An isoleucine in a loop offers a binder two kinds of grip: a greasy side chain to cover and a backbone to hydrogen-bond. It belongs to the target here, an RHS repeat domain-containing protein from Flavonifractor plautii.

Target sequence: MLQSNTYDADGRLLQRLDGVGSGVKYEYDLAGAQRRIMSMGGASQELEYDARGRITGIVDGNGSETKYLLDEWGRITGVVKADGST

Starting minibinder, 66 residues: SNSPYFKGGSYFEMLKAVLERLYELAAKGEIDLDEAQRRFLRMLPRPPEEYANMSPEEIVEKVLND

That residue is target Ile55, and the binder began with two helices laid across it and the neighbouring strands. All structures and binding effects described here were computed, not measured. Each candidate was built from and compared with the working design, the best so far, and its mutations were kept only where stated.

## Candidate 1: positions 27 and 41

In p.Ala27Tyr/p.Leu41Asp, the original alanine touched target Arg75 and the leucine touched target Ile55. Predicted binding was reduced. The binder could not be placed reliably, but a charge beside Ile55 may have been costly, as may the bulky tyrosine.

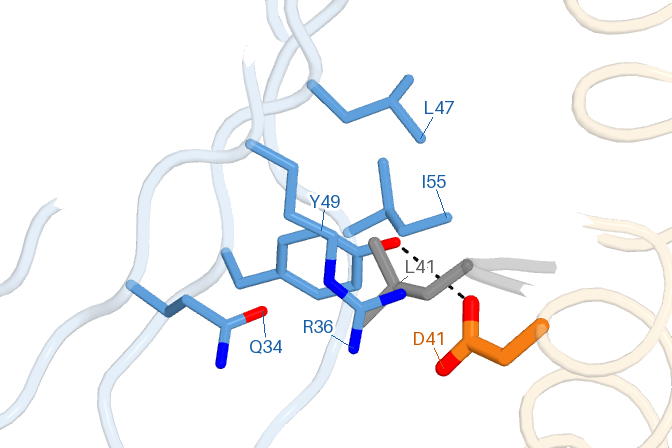
The p.Leu41Asp mutation near target Gln34, Tyr49 and Ile55, with the old side chain gray, the new one orange and target residues blue. In every panel, a dashed line is a polar contact in that particular model; the text follows the consensus of the predictions, so the two can differ.

## Candidate 2: positions 33 and 37

Before p.Leu33Asp/p.Gln37Ser, both residues rested against target Arg54, while the glutamine also touched target Ile55 and hydrogen-bonded to the target backbone at Gly53 and Ile55. The pair reduced predicted binding and left the placement uncertain. Serine was perhaps too short to make those bonds.

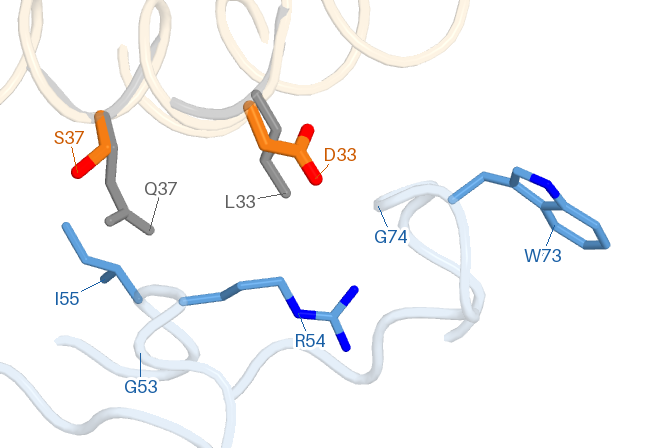
The p.Leu33Asp/p.Gln37Ser variant, overlaid on the earlier pose beside target Gly53, Arg54 and Ile55.

## Candidate 3: positions 37 and 45

Next, p.Gln37Ile/p.Pro45Leu replaced the same glutamine and a proline lying against target Val24. Predicted binding was greatly reduced, with no dependable model of the complex. Isoleucine's side chain cannot hydrogen-bond, a plausible cause, though neither mutation was isolated here.

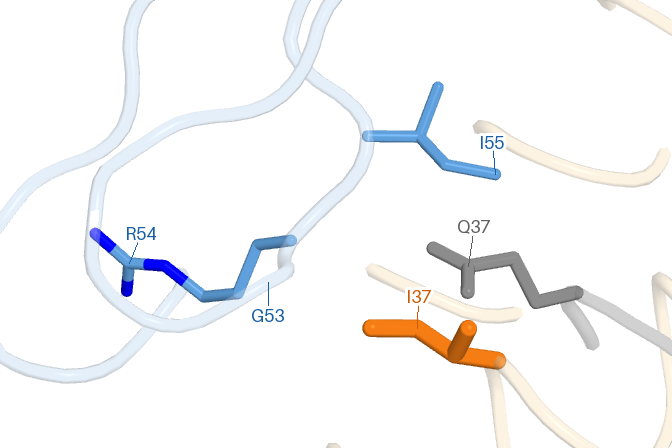
The p.Gln37Ile mutation beside target Gly53, Arg54 and Ile55.

## Candidate 4: positions 33 and 45

The mutations p.Leu33Val/p.Pro45Leu changed residues touching target Arg54 and Val24, respectively. They reduced predicted binding. The new contacts were too uncertain to explain why.

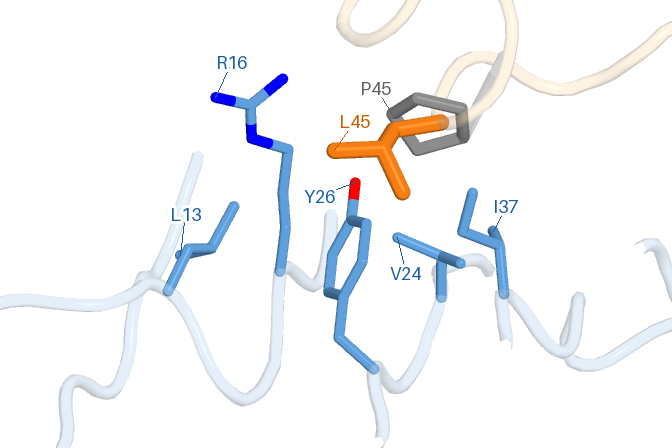
The p.Pro45Leu mutation, overlaid on the earlier pose near target Leu13, Val24 and Tyr26.

## Candidate 5: positions 23 and 40

With p.Tyr23Glu/p.Phe40Leu, two aromatic residues were exchanged. The tyrosine had hydrogen-bonded to the backbone of target Ile55 and leaned on target Leu70 and Ile76, while the phenylalanine had covered target Ile55 and Ile58. Predicted binding was sharply reduced, and no trustworthy arrangement emerged. A carboxylate and a smaller side chain probably covered this nonpolar patch poorly.

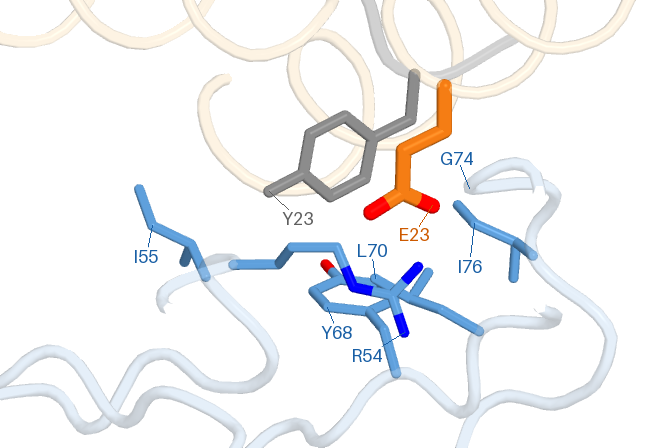
The p.Tyr23Glu mutation, superimposed on the earlier pose among target Ile55, Leu70 and Ile76.

## Candidate 6: positions 40 and 42

In p.Phe40Tyr/p.Arg42Pro, the phenylalanine over target Ile55 and Ile58 changed along with an arginine lacking any consistent target contact. The result was greatly reduced predicted binding and an unresolved interface. Proline may have distorted the second helix, or the added hydroxyl may have been buried without a partner.

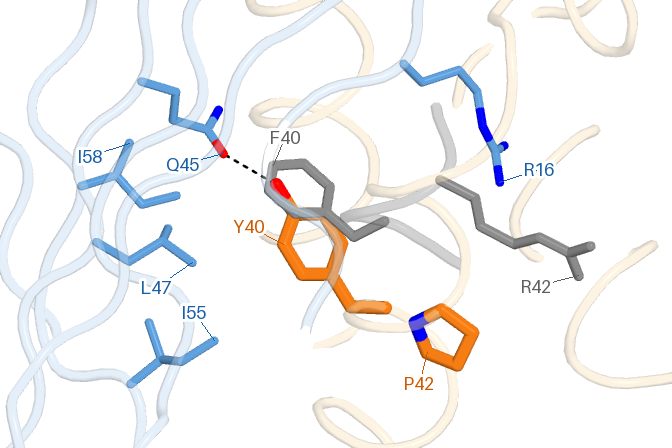
The p.Phe40Tyr/p.Arg42Pro pair with target Leu47, Ile55 and Ile58.

## Candidate 7: positions 15 and 23

The pair p.Leu15Met/p.Tyr23Leu altered a leucine touching target Gln45 and the tyrosine bonded to target Ile55. Predicted binding was strongly reduced. Although the contacts could not be assigned, this suggested that hydrophobicity alone might not replace tyrosine's reach and hydroxyl.

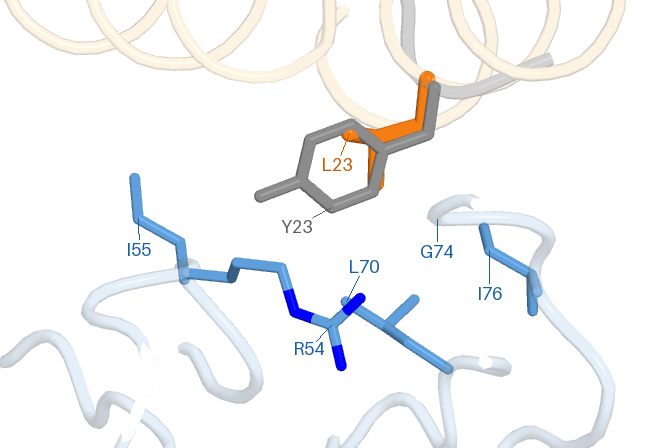
The p.Tyr23Leu mutation, overlaid on the earlier pose near target Ile55, Leu70 and Ile76.

## Candidate 8: rings at 15 and 23

The same contacts, with target Gln45 and Ile55, were involved in p.Leu15Phe/p.Tyr23His. Here too predicted binding was greatly reduced and the placement unclear. Histidine is aromatic and can hydrogen-bond, but it may have fallen short of the target backbone; the phenylalanine could also have contributed.

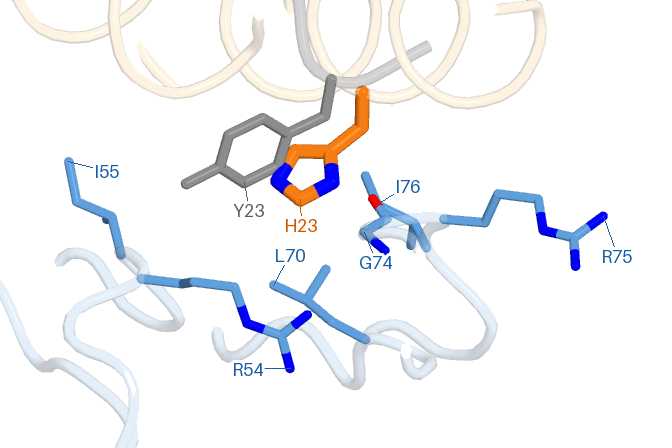
The p.Tyr23His mutation, superimposed on the earlier pose beside target Ile55, Leu70 and Ile76.

## Candidate 9: positions 37 and 40

Both residues replaced in p.Gln37Asn/p.Phe40Thr had touched target Ile55. A large reduction in predicted binding followed, without a reliable structure. Asparagine keeps the amide but is one carbon shorter, and threonine is far smaller than phenylalanine, so both may have lacked reach.

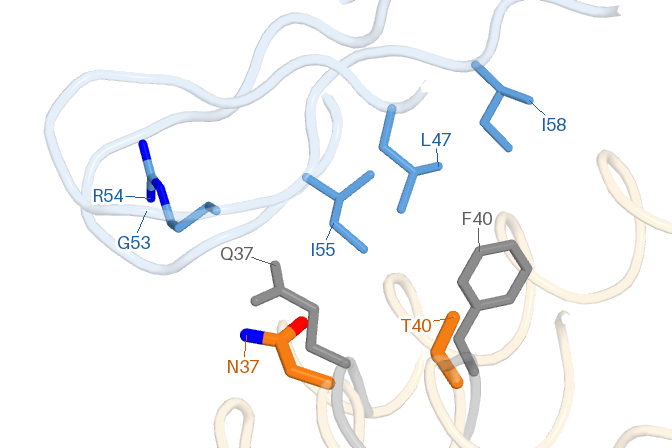
The p.Gln37Asn/p.Phe40Thr variant, overlaid on the earlier pose with target Gly53, Ile55 and Ile58.

## Candidate 10: positions 16 and 33

In p.Lys16Pro/p.Leu33Pro, the lysine had touched and hydrogen-bonded to target Thr66, and the leucine had met target Arg54. Predicted binding was improved, and this became the working design.

Binder Pro16 nestled against target Ile58 and Thr66, its backbone hydrogen-bonding to target Tyr68, while binder Pro33 grazed target Trp73 and Gly74. The binder also shifted: its Phe12 left target Asp60 and gained target Ile37, Ser39 and Ala43, and its Glu20 lost its hydrogen bond and packing with target Tyr68. Proline often disrupts helices, but here one or both may have encouraged a better seating.

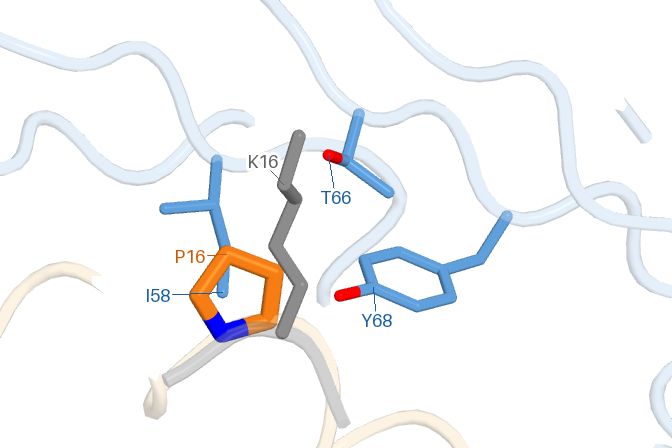
The p.Lys16Pro mutation beside target Ile58, Thr66 and Tyr68.

## Candidate 11: positions 20 and 44

Before p.Glu20Tyr/p.Leu44Phe, the glutamate lay against target Val79, and the leucine touched target Ile37 while its backbone bonded to target Tyr26. Predicted binding was essentially unchanged. The new tyrosine added contact with target Ile76, and the phenylalanine added packing against target Tyr26, so extra contact did not by itself bring a gain.

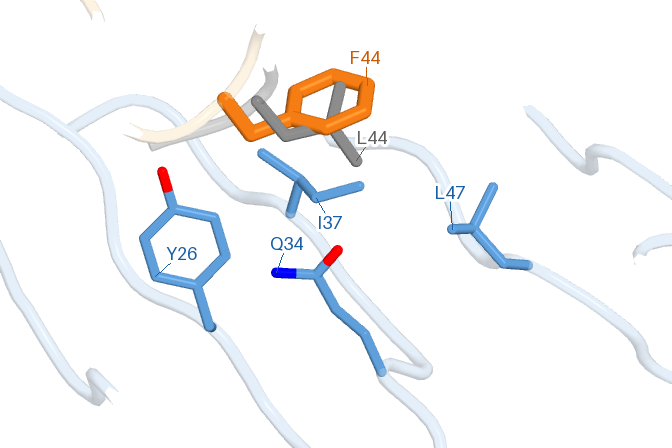
The p.Leu44Phe mutation near target Tyr26, Gln34 and Ile37.

## Candidate 12: position 45

On its own, p.Pro45Leu replaced a proline that now touched target Leu13 and hydrogen-bonded through its backbone to target Arg16. This greatly improved predicted binding and was carried forward.

The leucine kept both interactions and reached target Tyr26 and Gln34. Binder Leu15 regained target Gln45, and the backbone of binder Leu41 bonded to target Gln34. Leucine probably filled this surface better and may have steadied the helix end. It had also appeared in candidates 3 and 4, where the accompanying mutations or the earlier seating may have hidden its value.

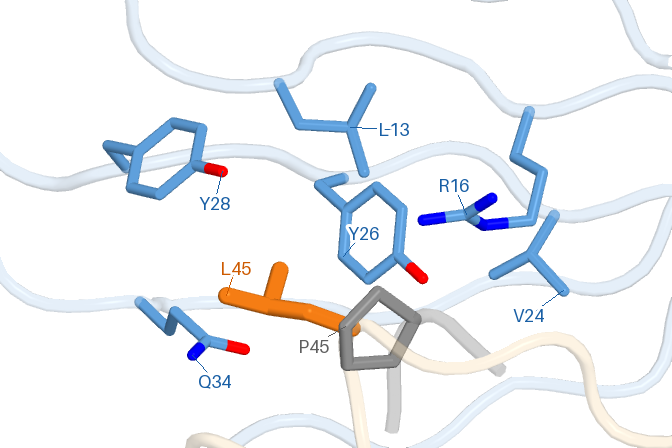
The p.Pro45Leu mutation among target Leu13, Arg16, Tyr26 and Gln34.

## Candidate 13: positions 19 and 33

The mutations p.Leu19Asn/p.Pro33Gln changed a leucine set against target Ile55, Ile58 and Tyr68, and the proline skimming target Trp73 and Gly74. Predicted binding was severely reduced, leaving no credible placement. A polar amide amid those hydrophobic residues was a likely cause, though losing the proline may also have mattered.

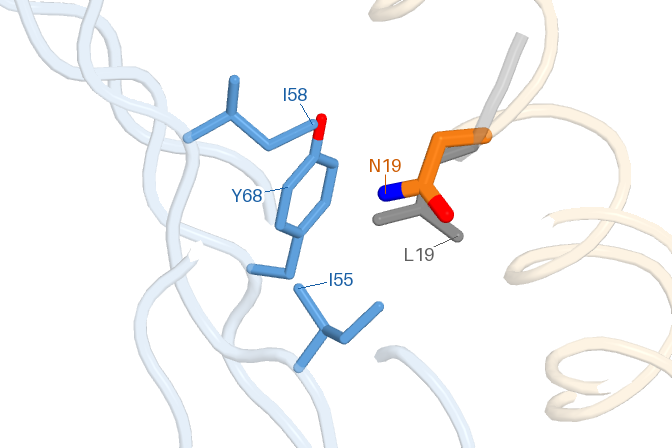
The p.Leu19Asn mutation, overlaid on the earlier pose against target Ile55, Ile58 and Tyr68.

## Candidate 14: positions 37 and 41

In p.Gln37Ile/p.Leu41Asn, the glutamine had bonded to the target backbone at Gly53 and Ile55, and the leucine had covered target Gln34 and Ile55. Together they reduced predicted binding. Isoleucine still touched target Arg54 and Ile55 but lost the hydrogen bonds, whereas asparagine kept a backbone bond to target Gln34 but lost the packing. Either loss could have outweighed a new contact between binder Leu44 and target Gln34.

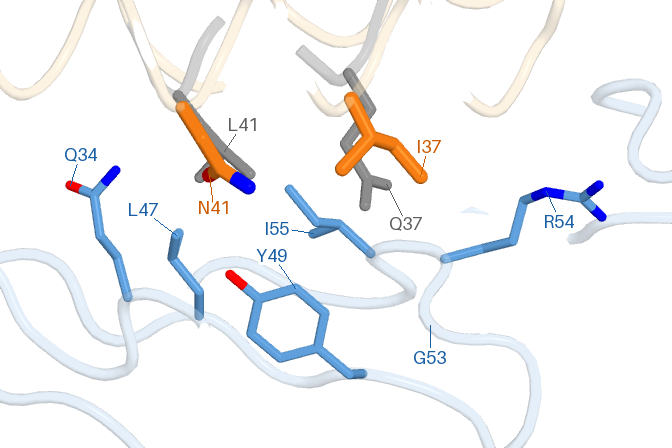
The p.Gln37Ile/p.Leu41Asn pair with target Gln34, Gly53, Arg54 and Ile55.

## Candidate 15: positions 13 and 20

With p.Glu13Gly/p.Glu20Leu, two glutamates were replaced, the first brushing target Gln45 and the second resting on target Val79. Predicted binding was improved, so both mutations joined the working design. Glycine made only glancing contact with target Gln45, as did leucine with target Tyr68 and Ile76. These contacts explain little, although shedding charge beside a hydrophobic surface may have helped.

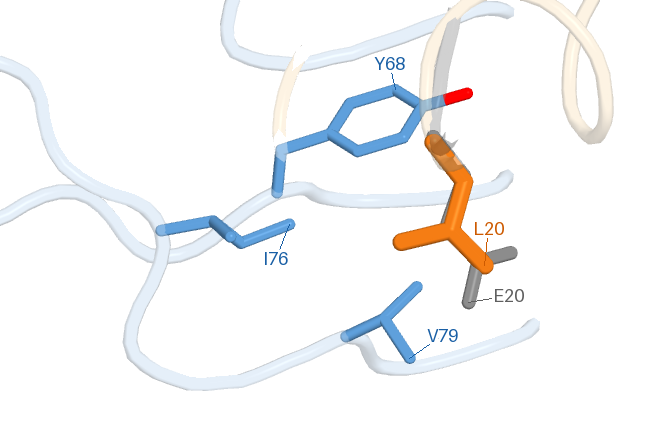
The p.Glu20Leu mutation near target Tyr68, Ile76 and Val79.

## Candidate 16: position 8

The mutation p.Gly8Val changed a loop residue with no lasting target contact. It left predicted binding about the same. Valine only grazed target Ser39, probably too lightly to matter.

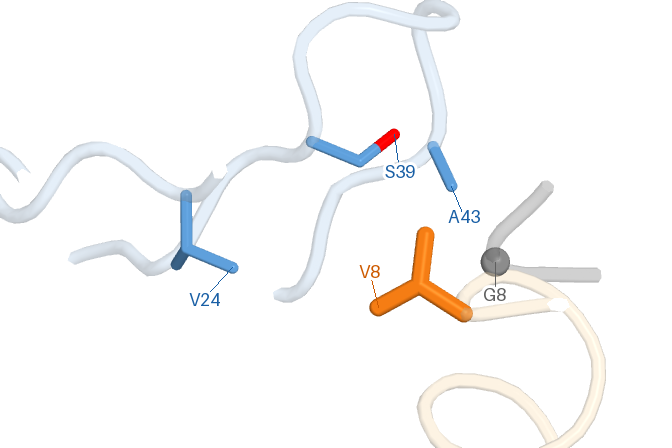
The p.Gly8Val mutation near target Val24, Ser39 and Ala43.

## The resulting design

Candidate 15 was the best overall, carrying p.Glu13Gly/p.Lys16Pro/p.Glu20Leu/p.Leu33Pro/p.Pro45Leu. Its predicted binding was greatly improved over the start, and its interface was modelled with confidence.

Final sequence: SNSPYFKGGSYFGMLPAVLLRLYELAAKGEIDPDEAQRRFLRMLLRPPEEYANMSPEEIVEKVLND

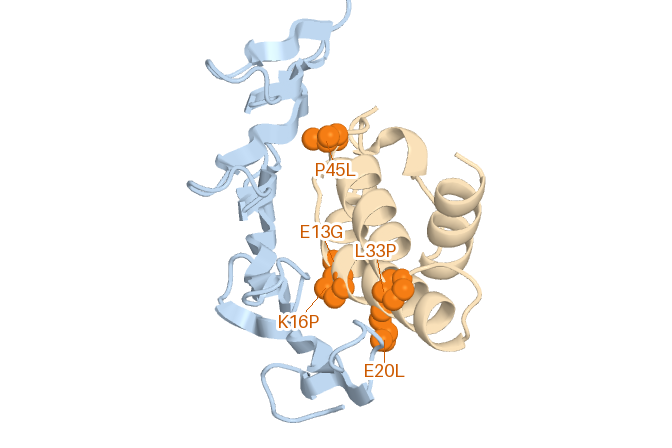
The whole final complex, with the target pale blue, the binder pale orange and side chains that differ from the start as orange spheres.

## What this target wants

The predictions favored a hydrophobic core, with binder Leu19 and Phe40 over target Ile55 and Ile58, and binder Leu41 alongside. They also favored side chains long enough to hydrogen-bond to the target backbone around Ile55, namely binder Tyr23 and Gln37. Every candidate that altered these positions fared worse, although each carried two mutations.

On the target strands, binder Phe12, Leu15 and Leu44 supplied further nonpolar cover. The clearest single preference was for leucine at binder position 45, against target Tyr26 and Gln34, once the binder had shifted. Prolines at binder positions 16 and 33 were favored as a pair, as were binder Gly13 and Leu20.

The predictions argued against charged or small polar residues in the core, and against shortening binder Tyr23 or Gln37. Extra bulk at the margins brought no expected gain when tried as aromatic rings at binder positions 20 and 44 or as valine at position 8.